The target is a putative quinol monooxygenase from Rhizobium.

Target sequence: MVRLKIHPGKLDEFKRIAADSIRVAREKDTGTIRYDIFLNDNETEAVVYEEFANPAARLEHLANLDGNVAGMLAIVDMQAVVSF

Starting nanobody (VHH), numbered sequentially along the chain: QVQLQESGGGLVMTGGSLRLSCAVSGRTSSIKAVAWFRQAPGKEREFVSGMRLDDGKTYSADSVKDRFTISRDKTKNTVYLQMNSLKPEDTAVYYCAASEIGLIMALFDRDLKVYWGQGTQVTVSS

Predicted structure:
């Protein structure tokens, strides 16, 4: 689960990038089981739920989304979760 | 093994500049992406700026993109963060992170190996 804080005034752009990311996962990923994006009630934050068949599927997914990363980082605060 | 060592932090006045260094040692050729993160007291660690090492493409959080610049010196295996126009809200411990995967999002992944440095304190005073 990844938490994103959407910058003020960037909701419409966030929705477009999020929709494209879901489309990319549906069309290009071969091992992604779940890739869902949920907005909170006031549409200031999103949560991304991800589920992959195996580690290789995760890497495939990250590679397929690499083209969206610069656009997303420009309009959200993305918090790193320390690996465990 | 890969080891990361940050340096260059310190106390600086509002509006000032600092350059942070991240020295990469060990199996340095295995590293394909690097980034700077920061953590202020009571807050979560957040992305600042990153670079893919194969093509030099850079990424920056919107809050710093006009003030901070990530760069690399291949001959020294060192990555830099030039911080200009510093503000009190930039006060944090700054961490260097690295991945053997050449994708910036690998640095956020919970299940992929990410190497971390020990951090360097940056304090911006008024």
């Amino acid at each position: 689960m990844v938490r994103l804080k959407i910058h003020p005034g960037k909701l419409d752009e966030f929705k477009r990038i999020a929709a494209d990311s879901i489309r990319v996962a549906r069309e290009k990923d071969t091992g992604t089981i779940r890739y869902d994006i949920f907005l909170n009630d006031n549409e200031t934050e999103a949560v991304v739920y991800e589920e992959f068949a195996n580690p290789a599927a995760r890497l495939e997914h990250l590679a397929n989304l690499d083209g969206n990363v610069a656009g997303m980082l420009a309009i959200v605060d993305m918090q790193a979760v320390v690996s465990f | 093994q890969v080891q990361l060592q940050e340096s260059g932090g310190g106390l600086v006045m509002t509006g000032g500049s600092l350059r942070l260094s991240c020295a990469v040692s060990g199996r340095t050729s295995s590293i394909k992406a690097v980034a700077w993160f920061r953590q202020a007291p009571g807050k979560e660690r957040e992305f600042v700026s990153g670079m893919r090492l194969d093509d030099g493409k850079t990424y920056s959080a919107d809050s710093v993109k006009d003030r901070f610049t990530i760069s690399r010196d291949k001959t020294k295996n060192t990555v830099y963060l030039q911080m200009n126009s510093l503000k009190p809200e930039d006060t944090a411990v700054y961490y260097c992170a690295a991945s053997e995967i050449g994708l910036i999002m690998a640095l956020f992944d919970r299940d992929l190996k990410v190497y971390w440095g020990q951090g360097t304190q940056v304090t911006v005073s008024s």

All structures and binding outcomes here are computational predictions, and none has been measured.

## Mutant 1: positions 33 and 109

Consider the binder carrying A to L at position 33 and D to L at position 109, which is predicted to outperform the starting design in binding the target. Position 33, in CDR1, makes no steady contact before or after. Position 109, in CDR3, trades a salt bridge with target R58 for packing against target L62.

Nearby, binder Y59 and the backbone of binder I104 gain hydrogen bonds to target D66. I104 also reaches target L73, while Y59 leaves target V69. Added nonpolar contact may help, but neither change can take the credit alone. Both carry forward into the baseline, our best design so far.

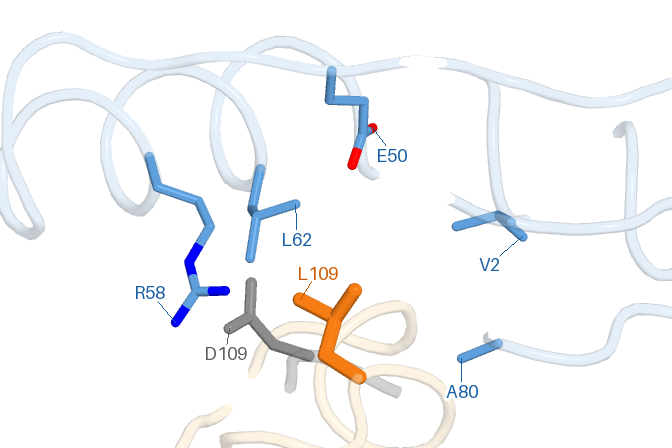
D to L at position 109 near target R58, L62 and A80, with the old side chain gray, the new one orange and target residues blue. Throughout, dashed lines are the polar contacts of just the one model drawn; the text counts only contacts that most of the models share.

## Mutant 2: position 103

Predicted binding after L to G at position 103 is much weaker. In the baseline, this CDR3 leucine rests against L62, A63 and D66 on a target helix. The mutant has no reliably modelled binding arrangement. Glycine removes the side chain and makes the loop more flexible, and either effect could explain the loss. We keep L103.

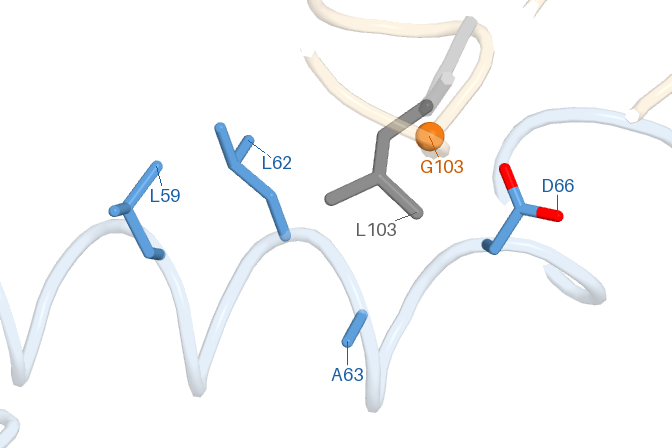
L to G at position 103, with target L59, L62, A63 and D66.

## Mutant 3: positions 103 and 109

The binder is altered by L to I at position 103 and L to Q at position 109. Its modelled grip on the target is thereby greatly loosened. I103 still touches target L62 and A63 but no longer D66, while Q109 keeps the contact with L62.

The binder shifts, losing hydrogen bonds from its E44 to target Q79 and from its I104 backbone to target D66, along with the salt bridge from its D62 to target K10. Isoleucine branches closer to the backbone and may fit this helix poorly, though the glutamine could also contribute. Neither change is kept.

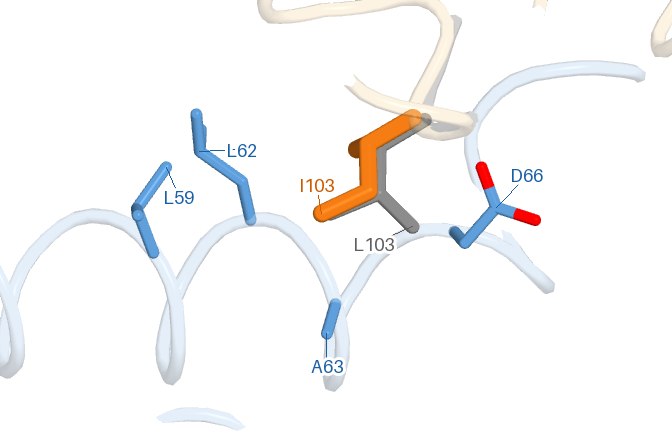
L to I at position 103, with target L59, L62, A63 and D66.

## Mutant 4: position 108

Next is the binder carrying F to W at position 108, which roughly matches the baseline in predicted binding. F108, in CDR3, lies against L73 on a target helix and M78 on a strand. Tryptophan keeps both contacts, adds target A80 and donates a hydrogen bond to the M78 backbone. However, binder R110 loses its hydrogen bond to the A80 backbone, so gains and losses may cancel. F108 stays.

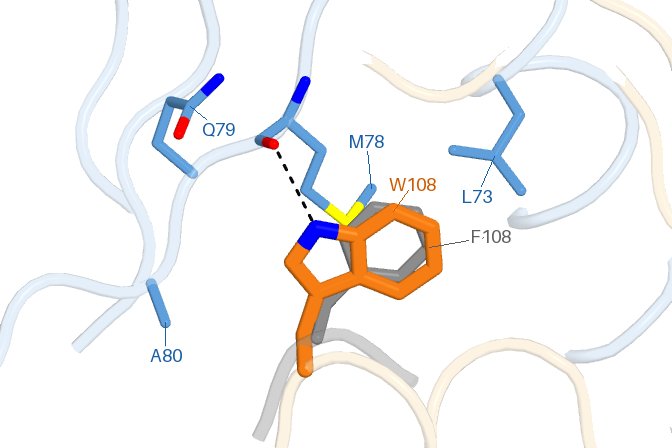
F to W at position 108, with target L73, M78, Q79 and A80.

## Mutant 5: position 59

Binding after Y to L at position 59 is predicted to be far weaker. The baseline tyrosine, in CDR2, hydrogen-bonds to target D66 and sits against target A70. With leucine, the prediction finds no convincing placement for the binder. The shorter, branched side chain may be unable to cover the helix as a flat ring does. The baseline stands.

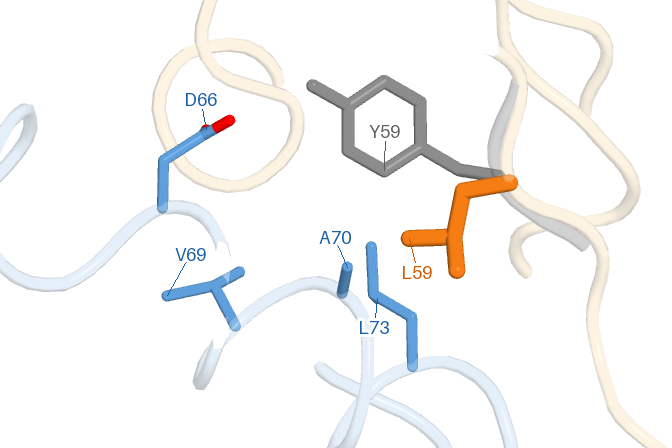
Y to L at position 59, laid onto the earlier design's pose, with target D66, V69, A70 and L73.

## Mutant 6: positions 101 and 109

Changing I to E at position 101 and L to I at position 109 loosens the binder's predicted grip. Position 101, in CDR3, only grazes target L59 with either side chain. I109 keeps the contact with target L62 and adds R58, while binder R110 loses its hydrogen bond to the target A80 backbone. The new charge at 101 may be unfavorable, but the contacts give no clear explanation. We discard both changes.

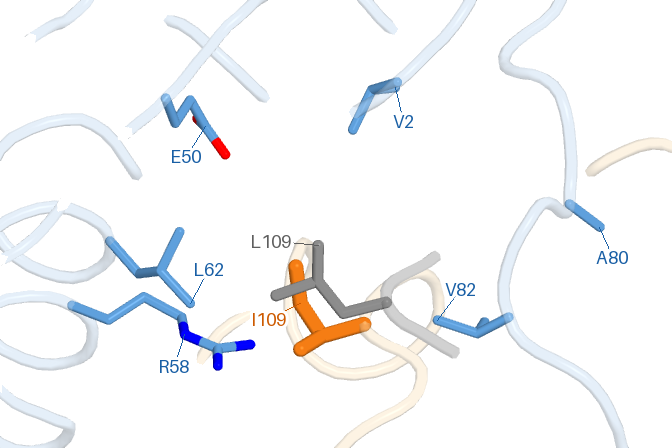
L to I at position 109, with target R58, L62, A80 and V82.

## Mutant 7: position 52

Here the binder carries R to K at position 52 and is expected to bind better than the baseline. Both side chains form a salt bridge from CDR2 to target D66, so the differences lie around them. Binder I104 gains packing against target D66 and A70. Two hydrogen bonds disappear, from binder Y59 to target D66 and from binder R110 to the target A80 backbone.

Lysine's smaller charged tip may let CDR3 settle against the helix while preserving the charge pair. K52 joins the baseline.

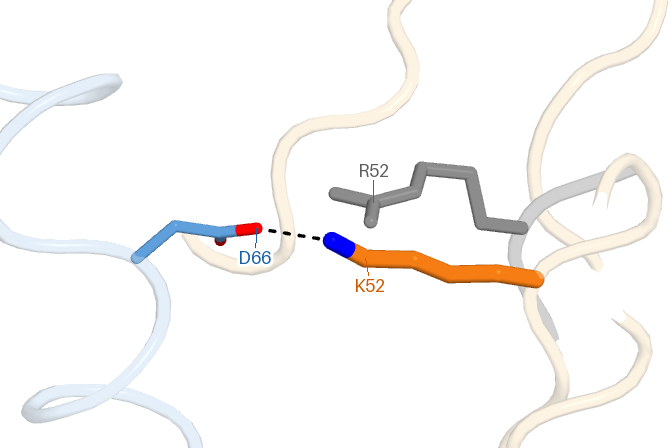
R to K at position 52, with target D66.

## Mutant 8: position 59

Computed binding after Y to F at position 59 is stronger. The ring's contact moves from target A70 to L73, and binder I104 gives up its own contact with L73. Recall that the tyrosine hydroxyl no longer bonds to target D66 in this baseline. Removing it plausibly spares the cost of taking an unpaired polar group out of water, while retaining the ring that the leucine mutant lacks. F59 carries forward.

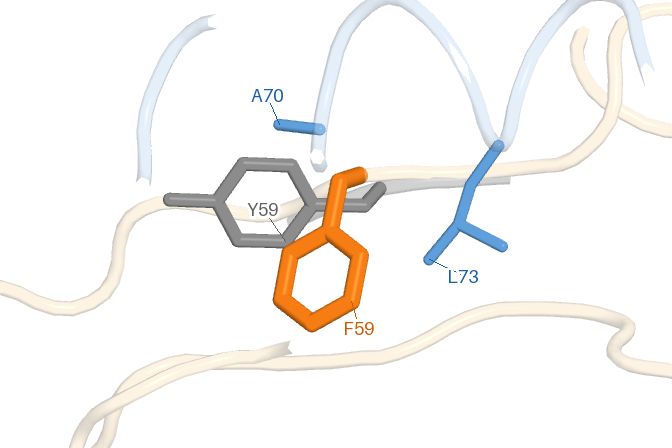
Y to F at position 59, with target A70 and L73.

## Mutant 9: positions 104 and 108

The binder is altered by I to Y at position 104 and F to L at position 108. Its predicted hold becomes far looser, and no dependable complex emerges. In the baseline, I104 in CDR3 lies against target D66, V69 and A70, with a backbone hydrogen bond to D66, while F108 covers target L73 and M78. Tyrosine may crowd the helix, or leucine may fit the neighboring patch poorly. We cannot separate these effects, and keep neither change.

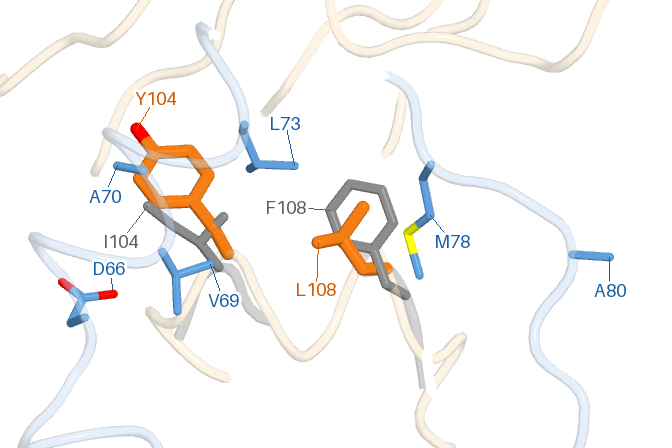
I to Y at position 104 and F to L at position 108, with target D66, V69, A70, L73, M78 and A80.

## Mutant 10: position 103

Now take the binder carrying L to W at position 103, which falls far below the baseline in predicted binding. Leucine's seat against target L62, A63 and D66 gives way to an uncertain placement of the whole binder. Taken with the glycine and isoleucine mutants, this suggests a site that needs a hydrophobic side chain of a particular size and shape. L103 remains.

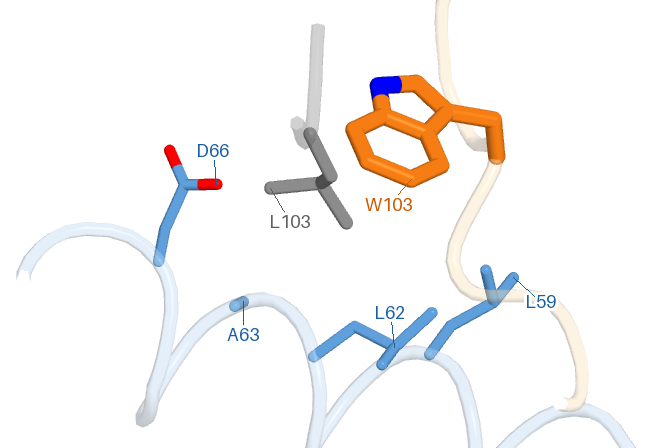
L to W at position 103, laid onto the earlier design's pose, with target L59, L62, A63 and D66.

## Mutant 11: positions 59 and 108

Binding after F to W at position 59 and F to L at position 108 is modelled as much weaker. W59 touches target A70 instead of L73, and the binder moves out of its earlier position. L108 still reaches target L73 and M78, so keeping the same partners does not guarantee the same fit. The larger ring at 59 may displace the binder, but L108 appears in mutant 9 too and is equally suspect. Both phenylalanines stay.

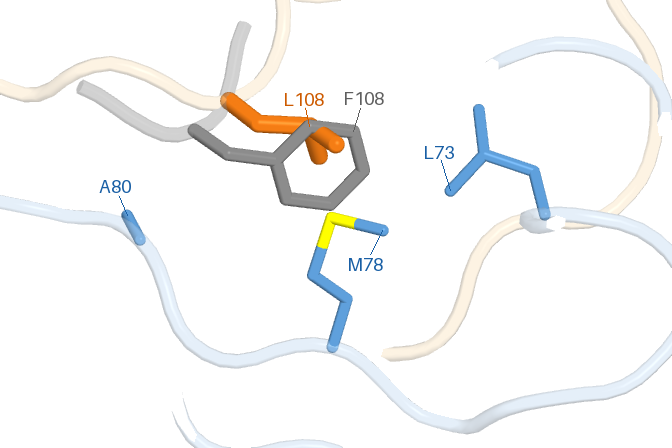
F to L at position 108, with target L73, M78 and A80.

## Mutant 12: position 109

Changing only L to I at position 109 leaves the predicted grip about as it was. In the present baseline, leucine merely brushes target R58 and L62. Isoleucine packs against both, to no evident benefit. This hints that E101 is responsible for the loss in mutant 6, although the baseline has since changed. We retain L109.

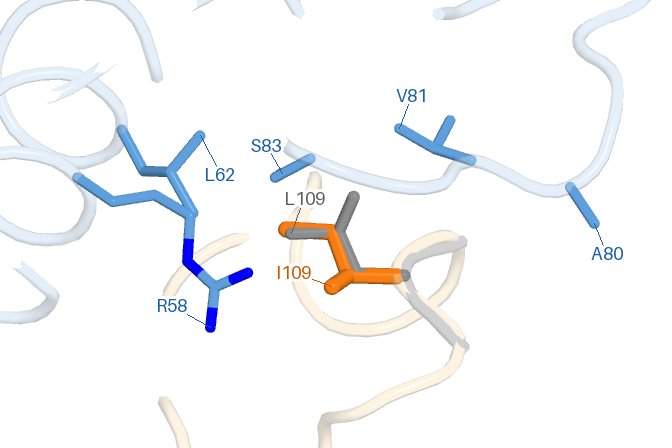
L to I at position 109, with target R58, L62, A80, V81 and S83.

## Mutant 13: position 109

This binder carries L to S at position 109 and is expected to bind about as well as the baseline. Serine replaces leucine's light contacts with a hydrogen bond to target R58. Along the target strand, binder E44 gains a hydrogen bond to Q79, binder F108 pairs backbone to backbone with V81, and binder R110 packs against A80. Position 109 evidently need not be hydrophobic, and extra contacts need not improve a prediction. The baseline is unchanged.

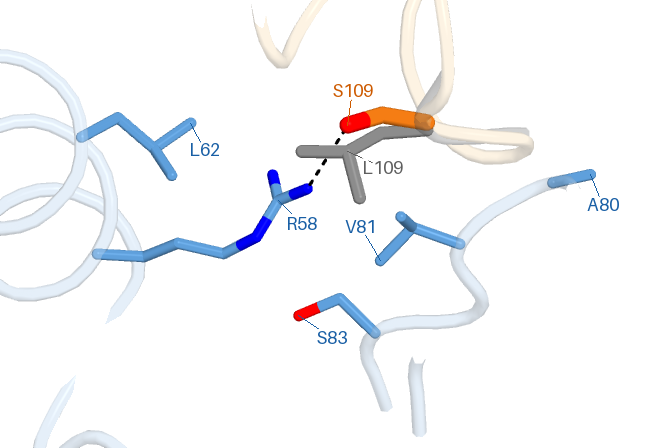
L to S at position 109, with target R58, L62, A80, V81 and S83.

## Mutant 14: position 108

Predicted binding after F to R at position 108 is far weaker, with no credible bound arrangement. Phenylalanine offers target L73 and M78 a nonpolar face. Arginine would bring a charge to that greasy patch, where it probably finds nothing to replace its surrounding water. We keep F108.

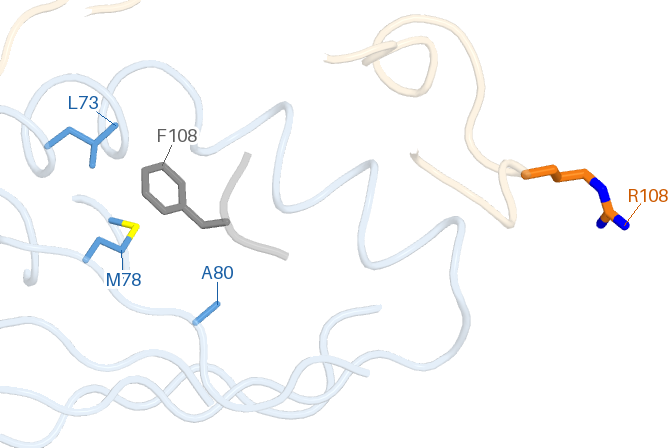
F to R at position 108, laid onto the earlier design's pose, with target L73, M78 and A80.

## Mutant 15: positions 108 and 110

The binder is altered by F to A at position 108 and R to K at position 110. Its computed grip is thereby loosened. A108 keeps target M78 but loses L73. In CDR3, R110's hydrogen bond to the target V81 backbone becomes one from K110 to the A80 backbone, with packing against A80 and V82.

In the framework, binder E44 gains a salt bridge with target K5, and binder D62 packs against target K10. These additions may not repay the missing ring, though the lysine's own effect is unknown. Neither change carries forward.

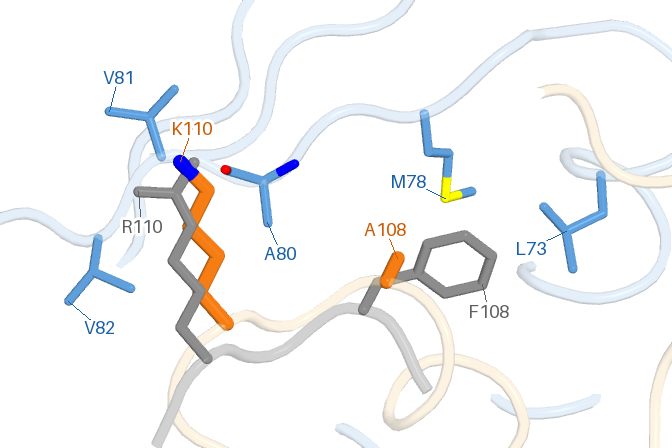
R to K at position 110 and F to A at position 108, with target L73, M78, A80, V81 and V82.

## Mutant 16: positions 59 and 109

Consider the binder carrying F to Y at position 59 and L to D at position 109, which underperforms the baseline in predicted binding. Both changes restore starting residues. The ring at 59 returns from target L73 to A70, D109 regains its salt bridge with target R58, and binder D62 adds a hydrogen bond to target H7. Mutant 8 suggests that the tyrosine accounts for at least part of the loss, which the restored salt bridge does not offset. The baseline stands.

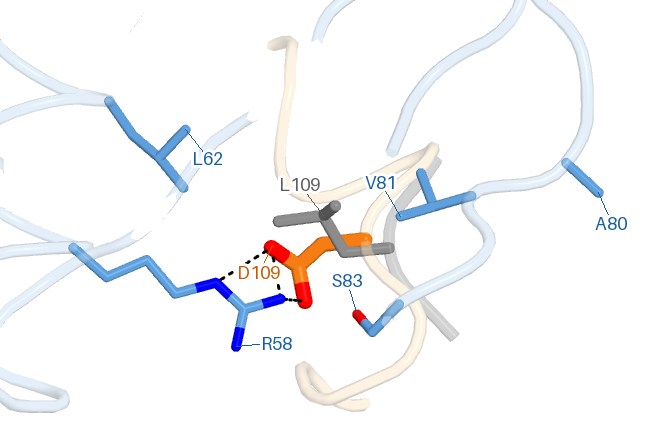
L to D at position 109, with target R58, L62, A80, V81 and S83.

## Mutant 17: position 108

Binding after F to Y at position 108 is predicted to be much weaker. The model no longer places the binder with confidence, although only a hydroxyl is added to the ring that covers target L73 and M78. Bulk alone is an unlikely cause, since tryptophan is tolerated in mutant 4. Tryptophan's polar group finds a backbone partner, whereas the hydroxyl may be stranded against nonpolar atoms. F108 stays.

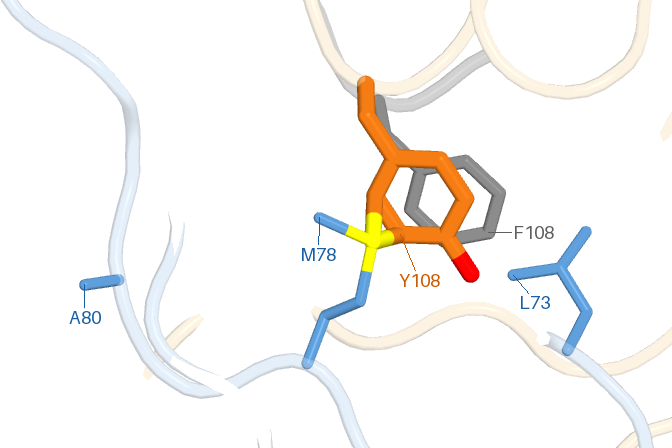
F to Y at position 108, with target L73, M78 and A80.

## What this target wants from a binder

The best design overall is mutant 8, with A to L at position 33, R to K at position 52, Y to F at position 59 and D to L at position 109. Its modelled interface is confident, and it is predicted to bind far better than the starting design.

Final sequence: QVQLQESGGGLVMTGGSLRLSCAVSGRTSSIKLVAWFRQAPGKEREFVSGMKLDDGKTFSADSVKDRFTISRDKTKNTVYLQMNSLKPEDTAVYYCAASEIGLIMALFLRDLKVYWGQGTQVTVSS

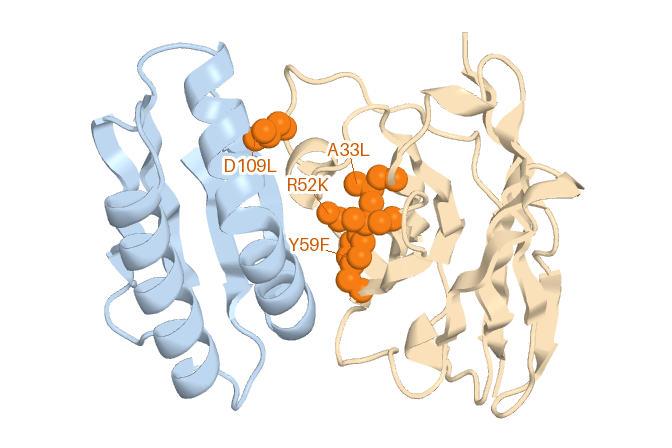
The whole final complex, with the target pale blue, the binder pale orange and side chains that differ from the start as orange spheres.

The predictions favor well-fitted nonpolar side chains along the target's helical surface and adjoining strand. Binder L103 and I104 cover the stretch from target L62 to A70, and binder M105 touches target V2, L62 and M78. Binder F47, F59 and F108 gather around target L73, with F108 also reaching M78. Phenylalanine is preferred at 59, and either phenylalanine or tryptophan suits 108.

Polar contacts accompany this packing. Target D66 takes a salt bridge from binder position 52, preferably lysine, and a hydrogen bond from the I104 backbone. Binder D62 pairs with target K10, binder D111 pairs with target R58, and binder R110 bonds to the target V81 backbone. Position 109 is permissive, accepting leucine, isoleucine or serine.

The predictions argue against glycine or tryptophan at 103, leucine at 59, and arginine or tyrosine at 108. Above all, they favor preserving the fit at these three positions over adding contacts around them.